What does Ten1 want from a binder?

Near the end of the Ten1 chain, a tyrosine sits on a helix among oily neighbors, with charged residues close by. Ten1, here from the yeast Candida, belongs to a complex that helps protect chromosome ends. The binder is a 93-residue minibinder built mainly from three helices. Everything below, structures and outcomes alike, is computed by a prediction model; no experiment has tested it.

Target sequence: MILVIFFPYEFNRNQHQINGYLHYKSRAMTHIVVSPSLLPELLPKASANSPKHIRLFCQILSYEPSRFMLTVGKVPMLSNVDNDPIDINVKELLATSTSSLSFEVGDVIEIDGCFNGRKVEPISICEMQWSDVTIEKLQVLDYMSDMKPL

Starting binder sequence: DDDEEIEKEKEKAEELFEKIINIFLRMLNGDDGDTDELEKVTKELKKALKKLLKKADDSDDGDSPEYKEAKKNAKVQLKDLDKIVKAIKKENQ

Here is the predicted structure of the unmutated complex.
Amino acid sequence: MILVIFFPYEFNRNQHQINGYLHYKSRAMTHIVVSPSLLPELLPKASANSPKHIRLFCQILSYEPSRFMLTVGKVPMLSNVDNDPIDINVKELLATSTSSLSFEVGDVIEIDGCFNGRKVEPISICEMQWSDVTIEKLQVLDYMSDMKPL
Amino acid sequence: DDDEEIEKEKEKAEELFEKIINIFLRMLNGDDGDTDELEKVTKELKKALKKLLKKADDSDDGDSPEYKEAKKNAKVQLKDLDKIVKAIKKENQ
Repeated sequence: MILVIFFPYEFNRNQHQINGYLHYKSRAMTHIVVSPSLLPELLPKASANSPKHIRLFCQILSYEPSRFMLTVGKVPMLSNVDNDPIDINVKELLATSTSSLSFEVGDVIEIDGCFNGRKVEPISICEMQWSDVTIEKLQVLDYMSDMKPL
Repeated sequence: DDDEEIEKEKEKAEELFEKIINIFLRMLNGDDGDTDELEKVTKELKKALKKLLKKADDSDDGDSPEYKEAKKNAKVQLKDLDKIVKAIKKENQ
């Protein structure tokens, strides 16, 4: 029996919407990213003073609990994207999260967070079920990552 | 003022695009039957983008670079949106 645990993608969205004080930062500039290692090239204007809000789709390659370090790579089956991994520190996320977070090698996840020009600062993580994903669907996701923000 | 109206249409378009993203992500997770919602939201997004273009065009001669950039980006999104939605619908069939 597969227990479908719905991680509330809309719940994370609602938390983000409730923080309307910075609405021009969080509202305007959500970037879809499917190649973690290309973040500096994709978002060259990102900095500590001007962090860019991202939705990063990636695969867990490893997790080191003693360092709170999650290593992620590109979503499987994307043929035109570099596969260099990046490290993401999840200490702050784990300290503030009320939901149960499990980091299993091979899981495909969406990371909602900010890129500050050097590091991804995760706000939330959702596990994706990719059992019915085709190469065509992944190409759509890759294409969406190329769309220019308004 | 014109800046507030342009920004309002940008906010609406961004909300609608995020709905399309969420519909697609639900389909990636094995959910079915969201094609009607996709078409409705796509129509609303196209309408918002066209309204943004009209507002920016109406202000273009006295405008800042921000209006010109918003016009450019909205035109690109309209073109890309058709490709994205077509691909999503093909995969949902």

That tyrosine is the target's Tyr143. Around it lie Lys137, Leu141, Met144 and Asp146, with Phe57 and Glu110 on nearby strands and Met147 to Leu150 in the tail. Each mutant below is compared with the parent, meaning the best design so far. The first parent is the starting design, for which the model finds no docking it trusts, so its contacts can't be read.

1. Q: Glu18Leu and Asn22Glu change helix 1 of the binder, and Asn73Tyr changes helix 3. Is this mutant predicted to bind the target more strongly? A: No, it appears to bind more weakly, and the parent stays. The mutant has no trustworthy docking either, so the contacts can't say why.

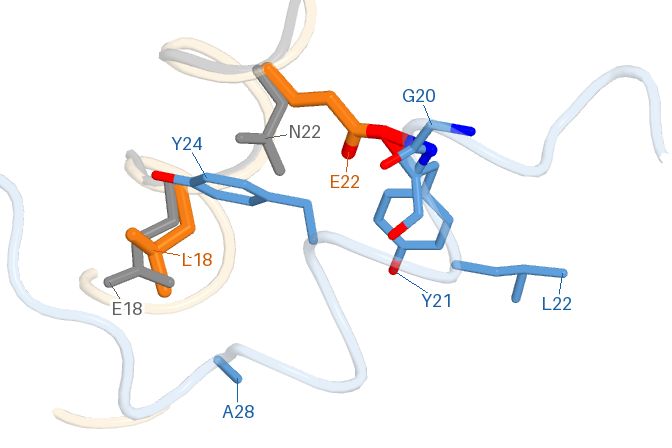
Glu18Leu and Asn22Glu near the target's Tyr21, Leu22 and Tyr24, with the old side chains gray, the new ones orange and the target's residues blue; the old binder is laid onto the new pose. Only one of the repeated predictions is pictured each time, with dashes for its possible hydrogen bonds; the text goes by what most predictions agree on, which may be fewer bonds.

2. Q: Leu25Trp and Asn29Phe put large rings on helix 1, and Leu49Tyr puts one on helix 2. Is this mutant a poorer binder than the parent? A: Yes, a poorer binder by prediction, so the parent stays. With the docking still unsettled, no contact explains it.

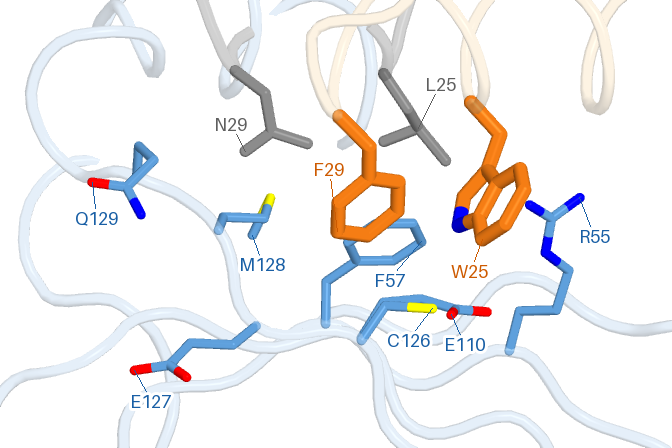
Leu25Trp and Asn29Phe beside the target's Arg55, Phe57, Glu110 and Met128.

3. Q: Glu7Gln and Glu11Ile each remove a negative charge from helix 1. What's their likely effect? A: Likely no real change in binding, and the parent is kept. The docking remains unclear, so neither residue can be given a role.

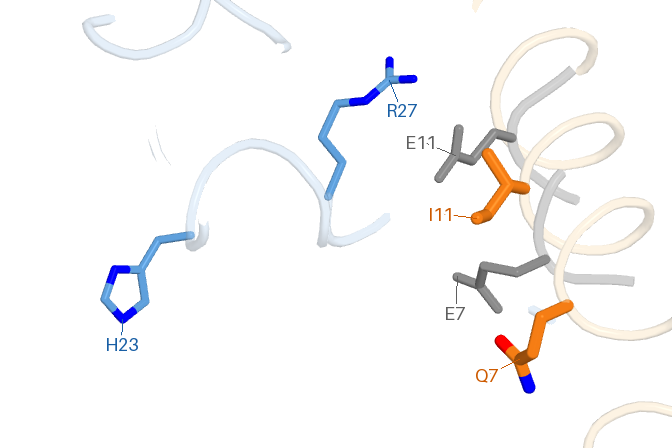
Glu11Ile and Glu7Gln near the target's His23 and Arg27.

4. Q: Asn29His is on helix 1, while Gln77Asn and Lys83Leu are on helix 3; the old contacts are unknown. Is this mutant predicted to bind more strongly? A: Yes, much more strongly, and all three mutations carry forward. The docking is now readable: His29 hydrogen-bonds to the target's Glu110, Asn77 rests on Met147 and Lys148 and hydrogen-bonds to the backbone of Lys148, and Leu83 grazes Tyr143. The new polar contacts may help, but the trial can't divide the credit.

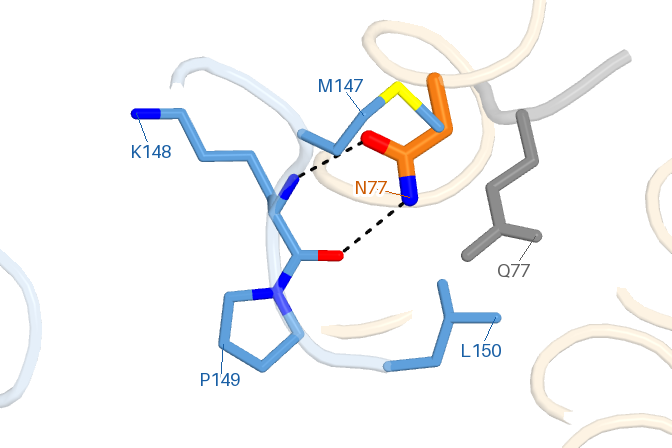
Gln77Asn beside the target's Met147, Lys148, Pro149 and Leu150.

5. Q: Leu28Phe replaces a helix 1 leucine lying against the target's Phe57, Met128, Lys137 and Leu141. Leu49Tyr, on helix 2, starts from contact with Leu150, and Glu91Tyr, on helix 3, from contact with Glu136 and Lys137. Is this mutant a poorer binder than the parent? A: No, an equivalent binder by prediction; the parent stays. Phe28 gives up Phe57 and Leu141 but gains Val133, Tyr49 adds Met147, and Tyr91 keeps both neighbors. These exchanges may simply balance.

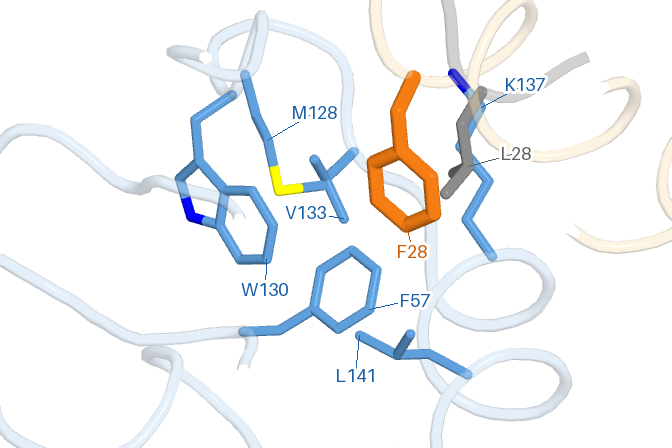
Leu28Phe among the target's Phe57, Met128, Val133, Lys137 and Leu141.

6. Q: On helix 1, Glu11Met removes a salt bridge to the target's Arg27, and Leu28Tyr changes the leucine against Phe57 and Leu141. On helix 3, Ala74Leu starts from a slight touch on Leu150, and Leu83Phe from one on Tyr143. What's the likely effect? A: Likely a loss in binding, so the parent stays. Phe83 meets Tyr143 more fully, but Tyr28 loses Phe57 and Leu141, and the binder's Glu18 and Asn73 lose hydrogen bonds to the target's backbone. Fewer polar contacts may be part of the cost.

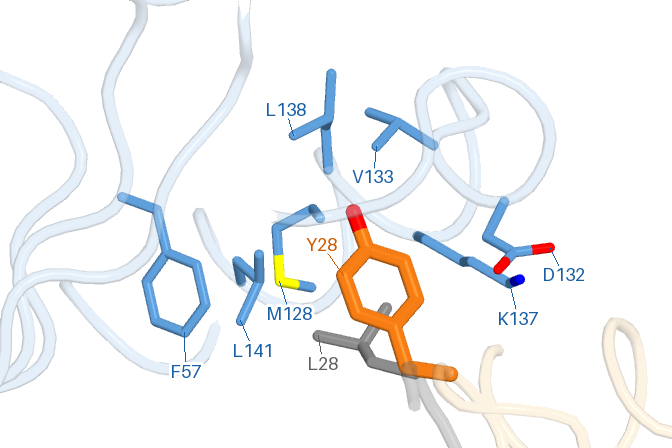
Leu28Tyr near the target's Phe57, Met128, Val133, Lys137 and Leu141.

7. Q: Phe24Ile alters a helix 1 ring set against the target's Lys137, Val140, Leu141 and Met144. On helix 3, Ile84Tyr starts from Tyr143, Met144 and Met147, and Glu91Arg from Glu136 and Lys137. Is this mutant predicted to bind more strongly? A: No, it appears to bind far more weakly, and the parent stays. The whole pose shifts. Ile24 loses Met144, Tyr84 trades both methionines for Glu136 and Gln139, and Arg91 forms a salt bridge with Glu136. The smaller side chain at 24 may fill less space, though three mutations came together.

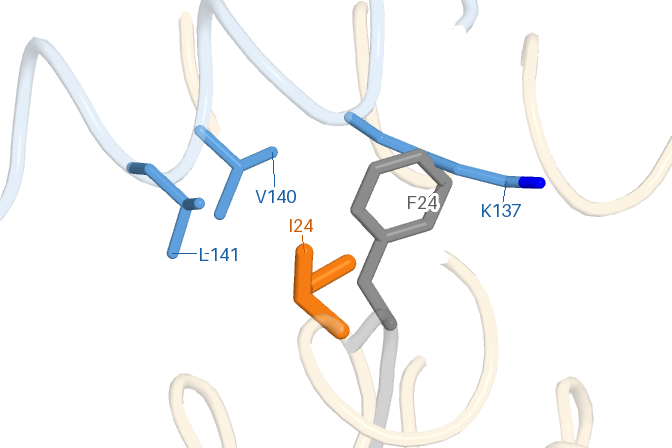
Phe24Ile against the target's Lys137, Val140 and Leu141, with the old binder laid onto the new pose.

8. Q: Glu18Tyr replaces a helix 1 residue that hydrogen-bonds to the target's Thr30, side chain and backbone. Arg26Lys, also on helix 1, starts with no steady contact; on helix 3, Leu83Ile starts from a light touch on Tyr143 and Glu91Met from Glu136 and Lys137. Is this mutant a poorer binder than the parent? A: Yes, a poorer binder by prediction; the parent stays. Tyr18 only brushes Arg27, Ala28 and Thr30, while Ile83 meets Tyr143 more fully and Met91 touches Lys137 and Val140. Losing the hydrogen bonds to Thr30 may contribute.

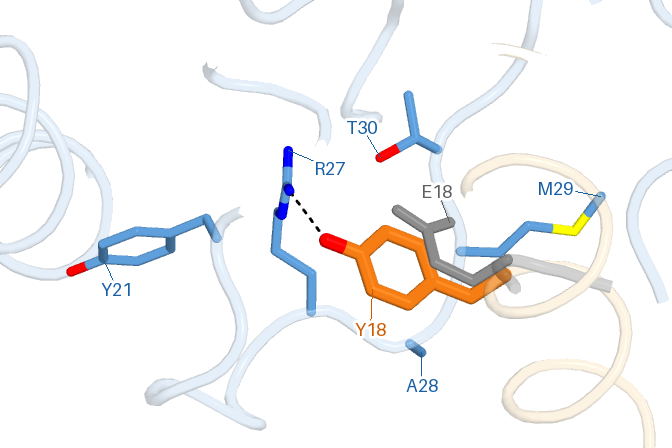
Glu18Tyr near the target's Arg27, Ala28, Met29 and Thr30.

9. Q: Phe17Asn and Leu28Lys put polar side chains on helix 1. Phe17 had touched the target's Met29, Met144 and Met147; Leu28 had touched Phe57, Met128, Lys137 and Leu141. What's the likely effect? A: Likely a loss in binding, so the parent stays. Asn17 keeps only faint contact with Met29 and Met147, and Lys28 has none. A charged lysine probably suits that oily patch, with Lys137 beside it, poorly.

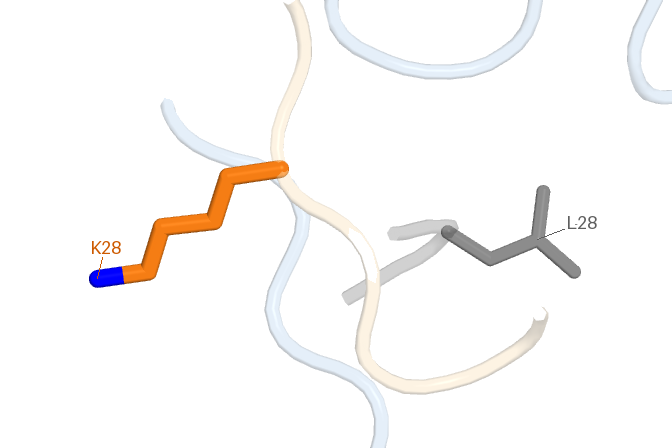
Leu28Lys, with the old binder laid onto the new pose and no target residue close enough to be drawn.

10. Q: Met27Ile is on helix 1, where the methionine grazes the target's Lys137. Lys55Leu is on helix 2, away from the target. Is this mutant predicted to bind more strongly? A: Yes, it appears to bind more strongly, and both mutations carry forward. Ile27 sits more firmly against Lys137, and the binder's Glu91 now forms a salt bridge with that lysine, while Glu11 loses its bridge to Arg27. Leu55 still touches nothing on the target. The opposite charges at 91 and 137 may help.

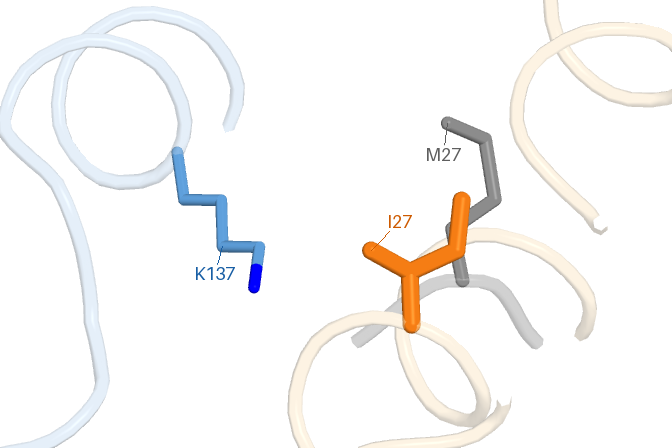
Met27Ile beside the target's Lys137.

11. Q: Leu28Trp enlarges the helix 1 leucine against the target's Phe57, Met128, Val133 and Lys137. Leu81Trp enlarges a helix 3 leucine that touches Met147. Is this mutant a poorer binder than the parent? A: Yes, a far poorer binder by prediction; the parent stays. Trp28 actually gains contact with Val108 and Leu141, but Trp81 loses the target altogether. The bulk of two tryptophans may be hard to accommodate.

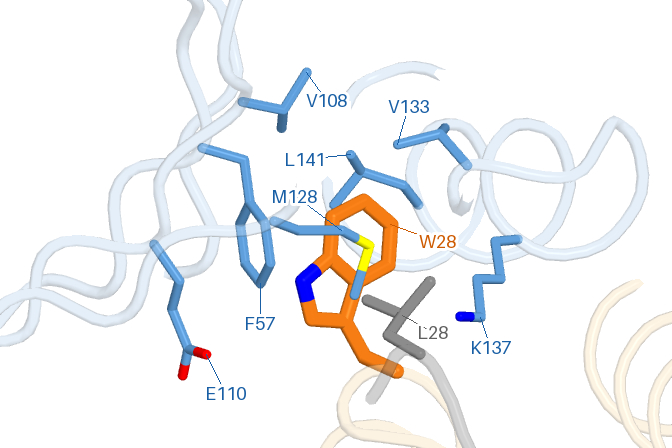
Leu28Trp among the target's Phe57, Val108, Met128, Lys137 and Leu141.

12. Q: Phe17Ile and Glu18His are neighbors on helix 1. Phe17 touches the target's Met29 and Met147, and Glu18 hydrogen-bonds to Thr30. What's the likely effect? A: Likely no real change in binding, so the parent stays. Ile17 keeps both methionines, and His18 hydrogen-bonds to the backbone of Ala28 instead. One polar contact may be standing in for another.

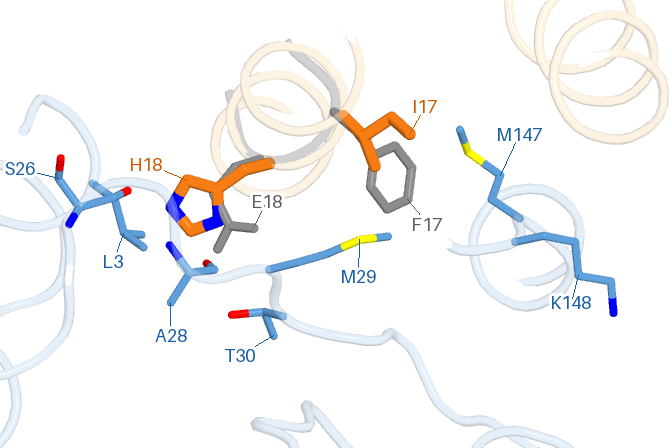
Phe17Ile and Glu18His near the target's Ala28, Met29, Thr30 and Met147, with the old binder laid onto the new pose.

13. Q: Phe17Leu, on helix 1, starts from the target's Met29 and Met147. On helix 3, Asp80Phe starts beside Tyr143, Met147 and the like-charged Asp146, and Leu83Ala starts against Tyr143. Is this mutant predicted to bind more strongly? A: No, it appears comparable, and the parent stays. All three new side chains keep their old neighbors. Phe80 removes the clash of like charges but adds no opposite charge, which may be why little changes.

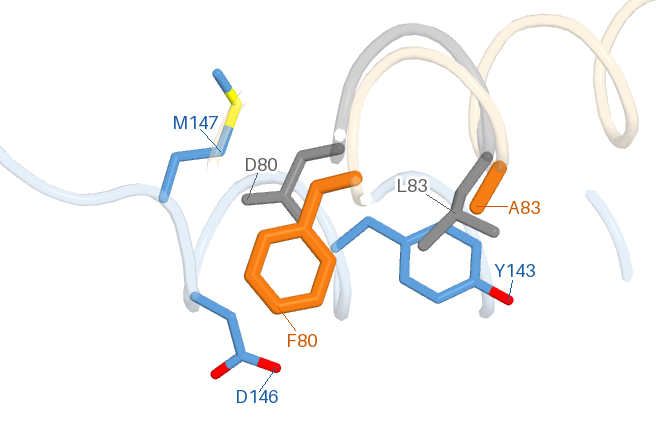
Asp80Phe and Leu83Ala beside the target's Tyr143, Asp146 and Met147.

14. Q: On helix 1, Phe17Ile starts from the target's Met29 and Met147, and Leu25Phe from Arg55, Phe57 and Glu110. Leu45Phe, on helix 2, starts from a faint touch on Met147. Is this mutant a poorer binder than the parent? A: Yes, a far poorer binder by prediction, so the parent stays. Phe25 swaps Glu110 for Ile32, Ile17 loses Met29, and Phe45 still only grazes Met147. The binder's Glu91 also loses its salt bridge to Lys137. These changes hardly account for so large a drop, though the ring at 25 may be too big.

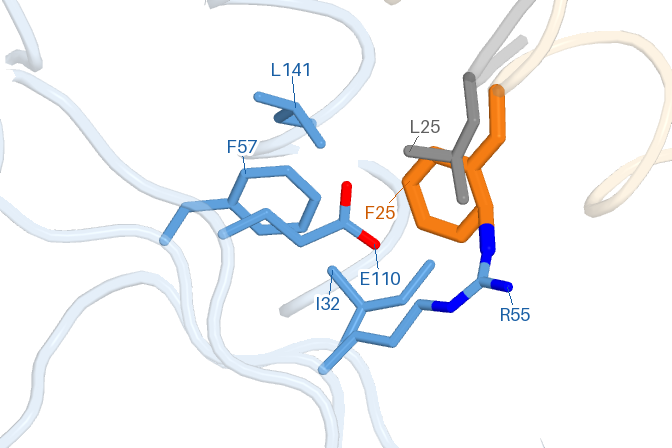
Leu25Phe near the target's Ile32, Arg55, Phe57 and Glu110.

15. Q: Asn22Phe is on helix 1, with no steady contact before. On helix 3, Leu83Ile starts against the target's Tyr143, and Glu91Lys replaces an acid that hydrogen-bonds to Thr134 and forms a salt bridge with Lys137. What's the likely effect? A: Likely a large loss in binding; the parent stays. Phe22 still touches nothing, Ile83 keeps Tyr143, and Lys91 loses every contact. Lysine would repel Lys137 rather than pair with it, a plausible part of the cost.

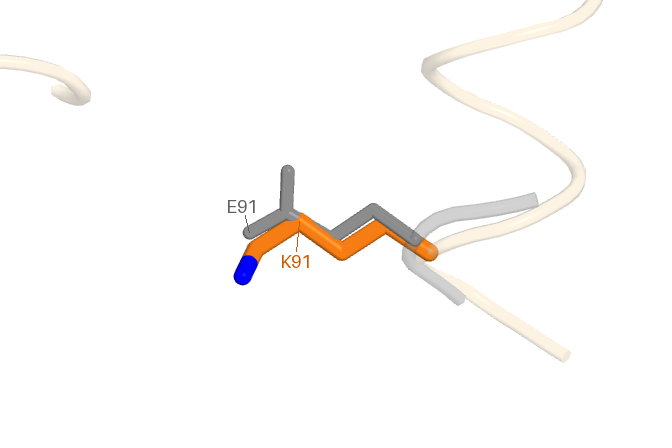
Glu91Lys, with the old binder laid onto the new pose and no target residue close enough to be drawn.

16. Q: On helix 1, Ile20Leu starts from a faint touch on the target's Met144, and His29Ile from Met128. On helix 3, Asn73Phe starts from Lys148 and a hydrogen bond to the backbone of Pro149, and Glu91Tyr from Thr134, Glu136 and the salt bridge to Lys137. Is this mutant predicted to bind more strongly? A: No, it appears to bind far more weakly, and the parent stays. Leu20 gains on Met144 and Phe73 spreads over Lys148, Pro149 and Leu150, but Ile29 touches nothing and Tyr91 keeps only Lys137. Greasy contact may not repay the lost polar bonds.

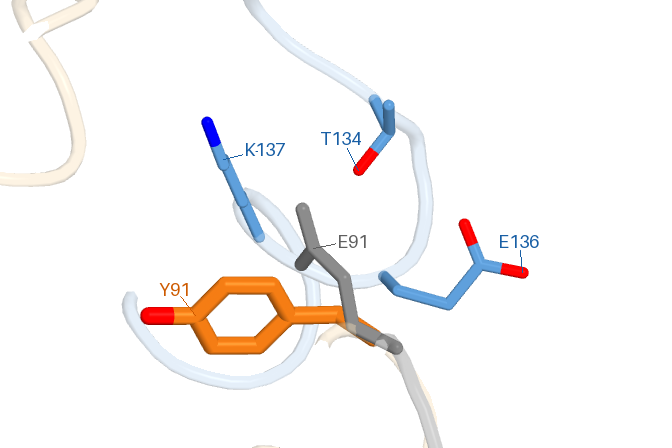
Glu91Tyr near the target's Thr134, Glu136 and Lys137.

17. Q: Phe17Thr, on helix 1, starts from the target's Met29 and Met147. On helix 3, Lys75Glu starts with no contact, Asp80Lys beside Tyr143, Met147 and the like-charged Asp146, and Glu91Asp from Thr134, Glu136 and the salt bridge to Lys137. Is this mutant a poorer binder than the parent? A: No, it is a better binder by prediction, and all four mutations carry forward. Thr17 keeps only Met29, and Glu75 touches nothing. Lys80 keeps its neighbors and forms a salt bridge with Asp146, while Asp91 keeps both its hydrogen bond and its salt bridge. Swapping like charges for opposite ones at 80 is a likely help, though not an isolated one.

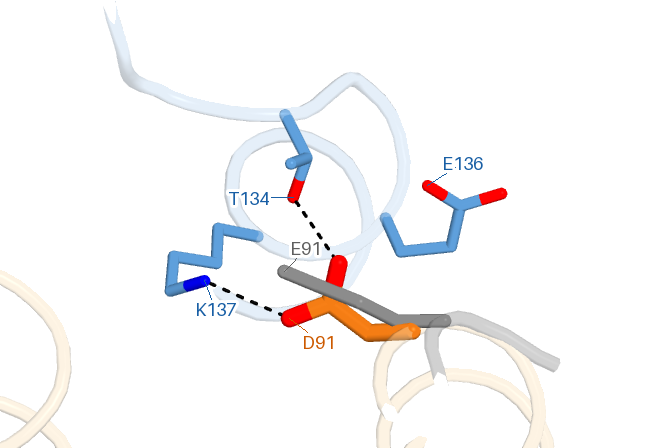
Glu91Asp beside the target's Thr134, Glu136 and Lys137.

This last mutant is the best of the run, predicted to bind far more strongly than the starting design, with an interface the model now places confidently.

Final binder sequence: DDDEEIEKEKEKAEELTEKIINIFLRILHGDDGDTDELEKVTKELKKALKKLLKLADDSDDGDSPEYKEAKKNAEVNLKKLDLIVKAIKKDNQ

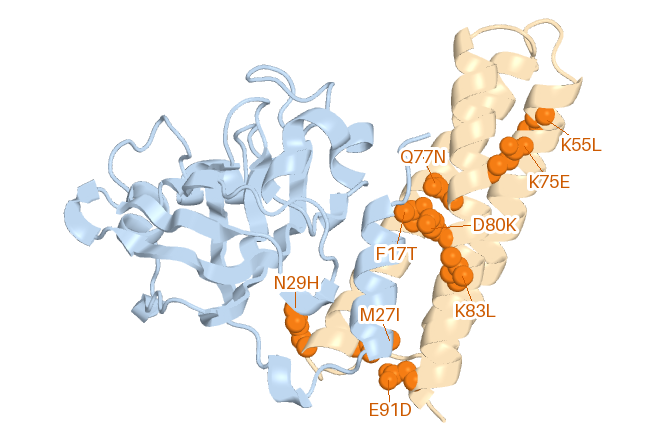
The whole final complex, with the target pale blue, the binder pale orange and the side chains that differ from the start shown as orange spheres.

What, then, do the predictions favor against Ten1? Most mutations came in groups, so these are leanings rather than proofs.

In the middle of helix 1, the binder needs oily side chains of the right size. Leu25 and Leu28 face the target's Phe57, and Phe24 faces Val140, Leu141 and Met144. At 28, phenylalanine passes without change, but tyrosine, tryptophan and lysine all appear in weaker mutants; at 25, both larger rings do too. Position 17 is more forgiving: isoleucine, leucine and threonine each appear in a mutant that holds level or improves.

Around that core, the predictions favor polar side chains matched to their partners. Position 91 wants an acid near Thr134 and Lys137; arginine, lysine and methionine there all come with losses, and tyrosine is at best neutral. Position 80 seems to suit lysine, facing Asp146. His29 can reach Glu110, Glu18 can bond to Thr30, and Asn73 and Asn77 can hold the backbone of the target's tail.

The things to avoid are a charge buried against the oily patch, a like charge facing a like charge, and extra bulk added merely to gain contact. Several mutants here touch more of the target at one position and are still predicted to bind it less well.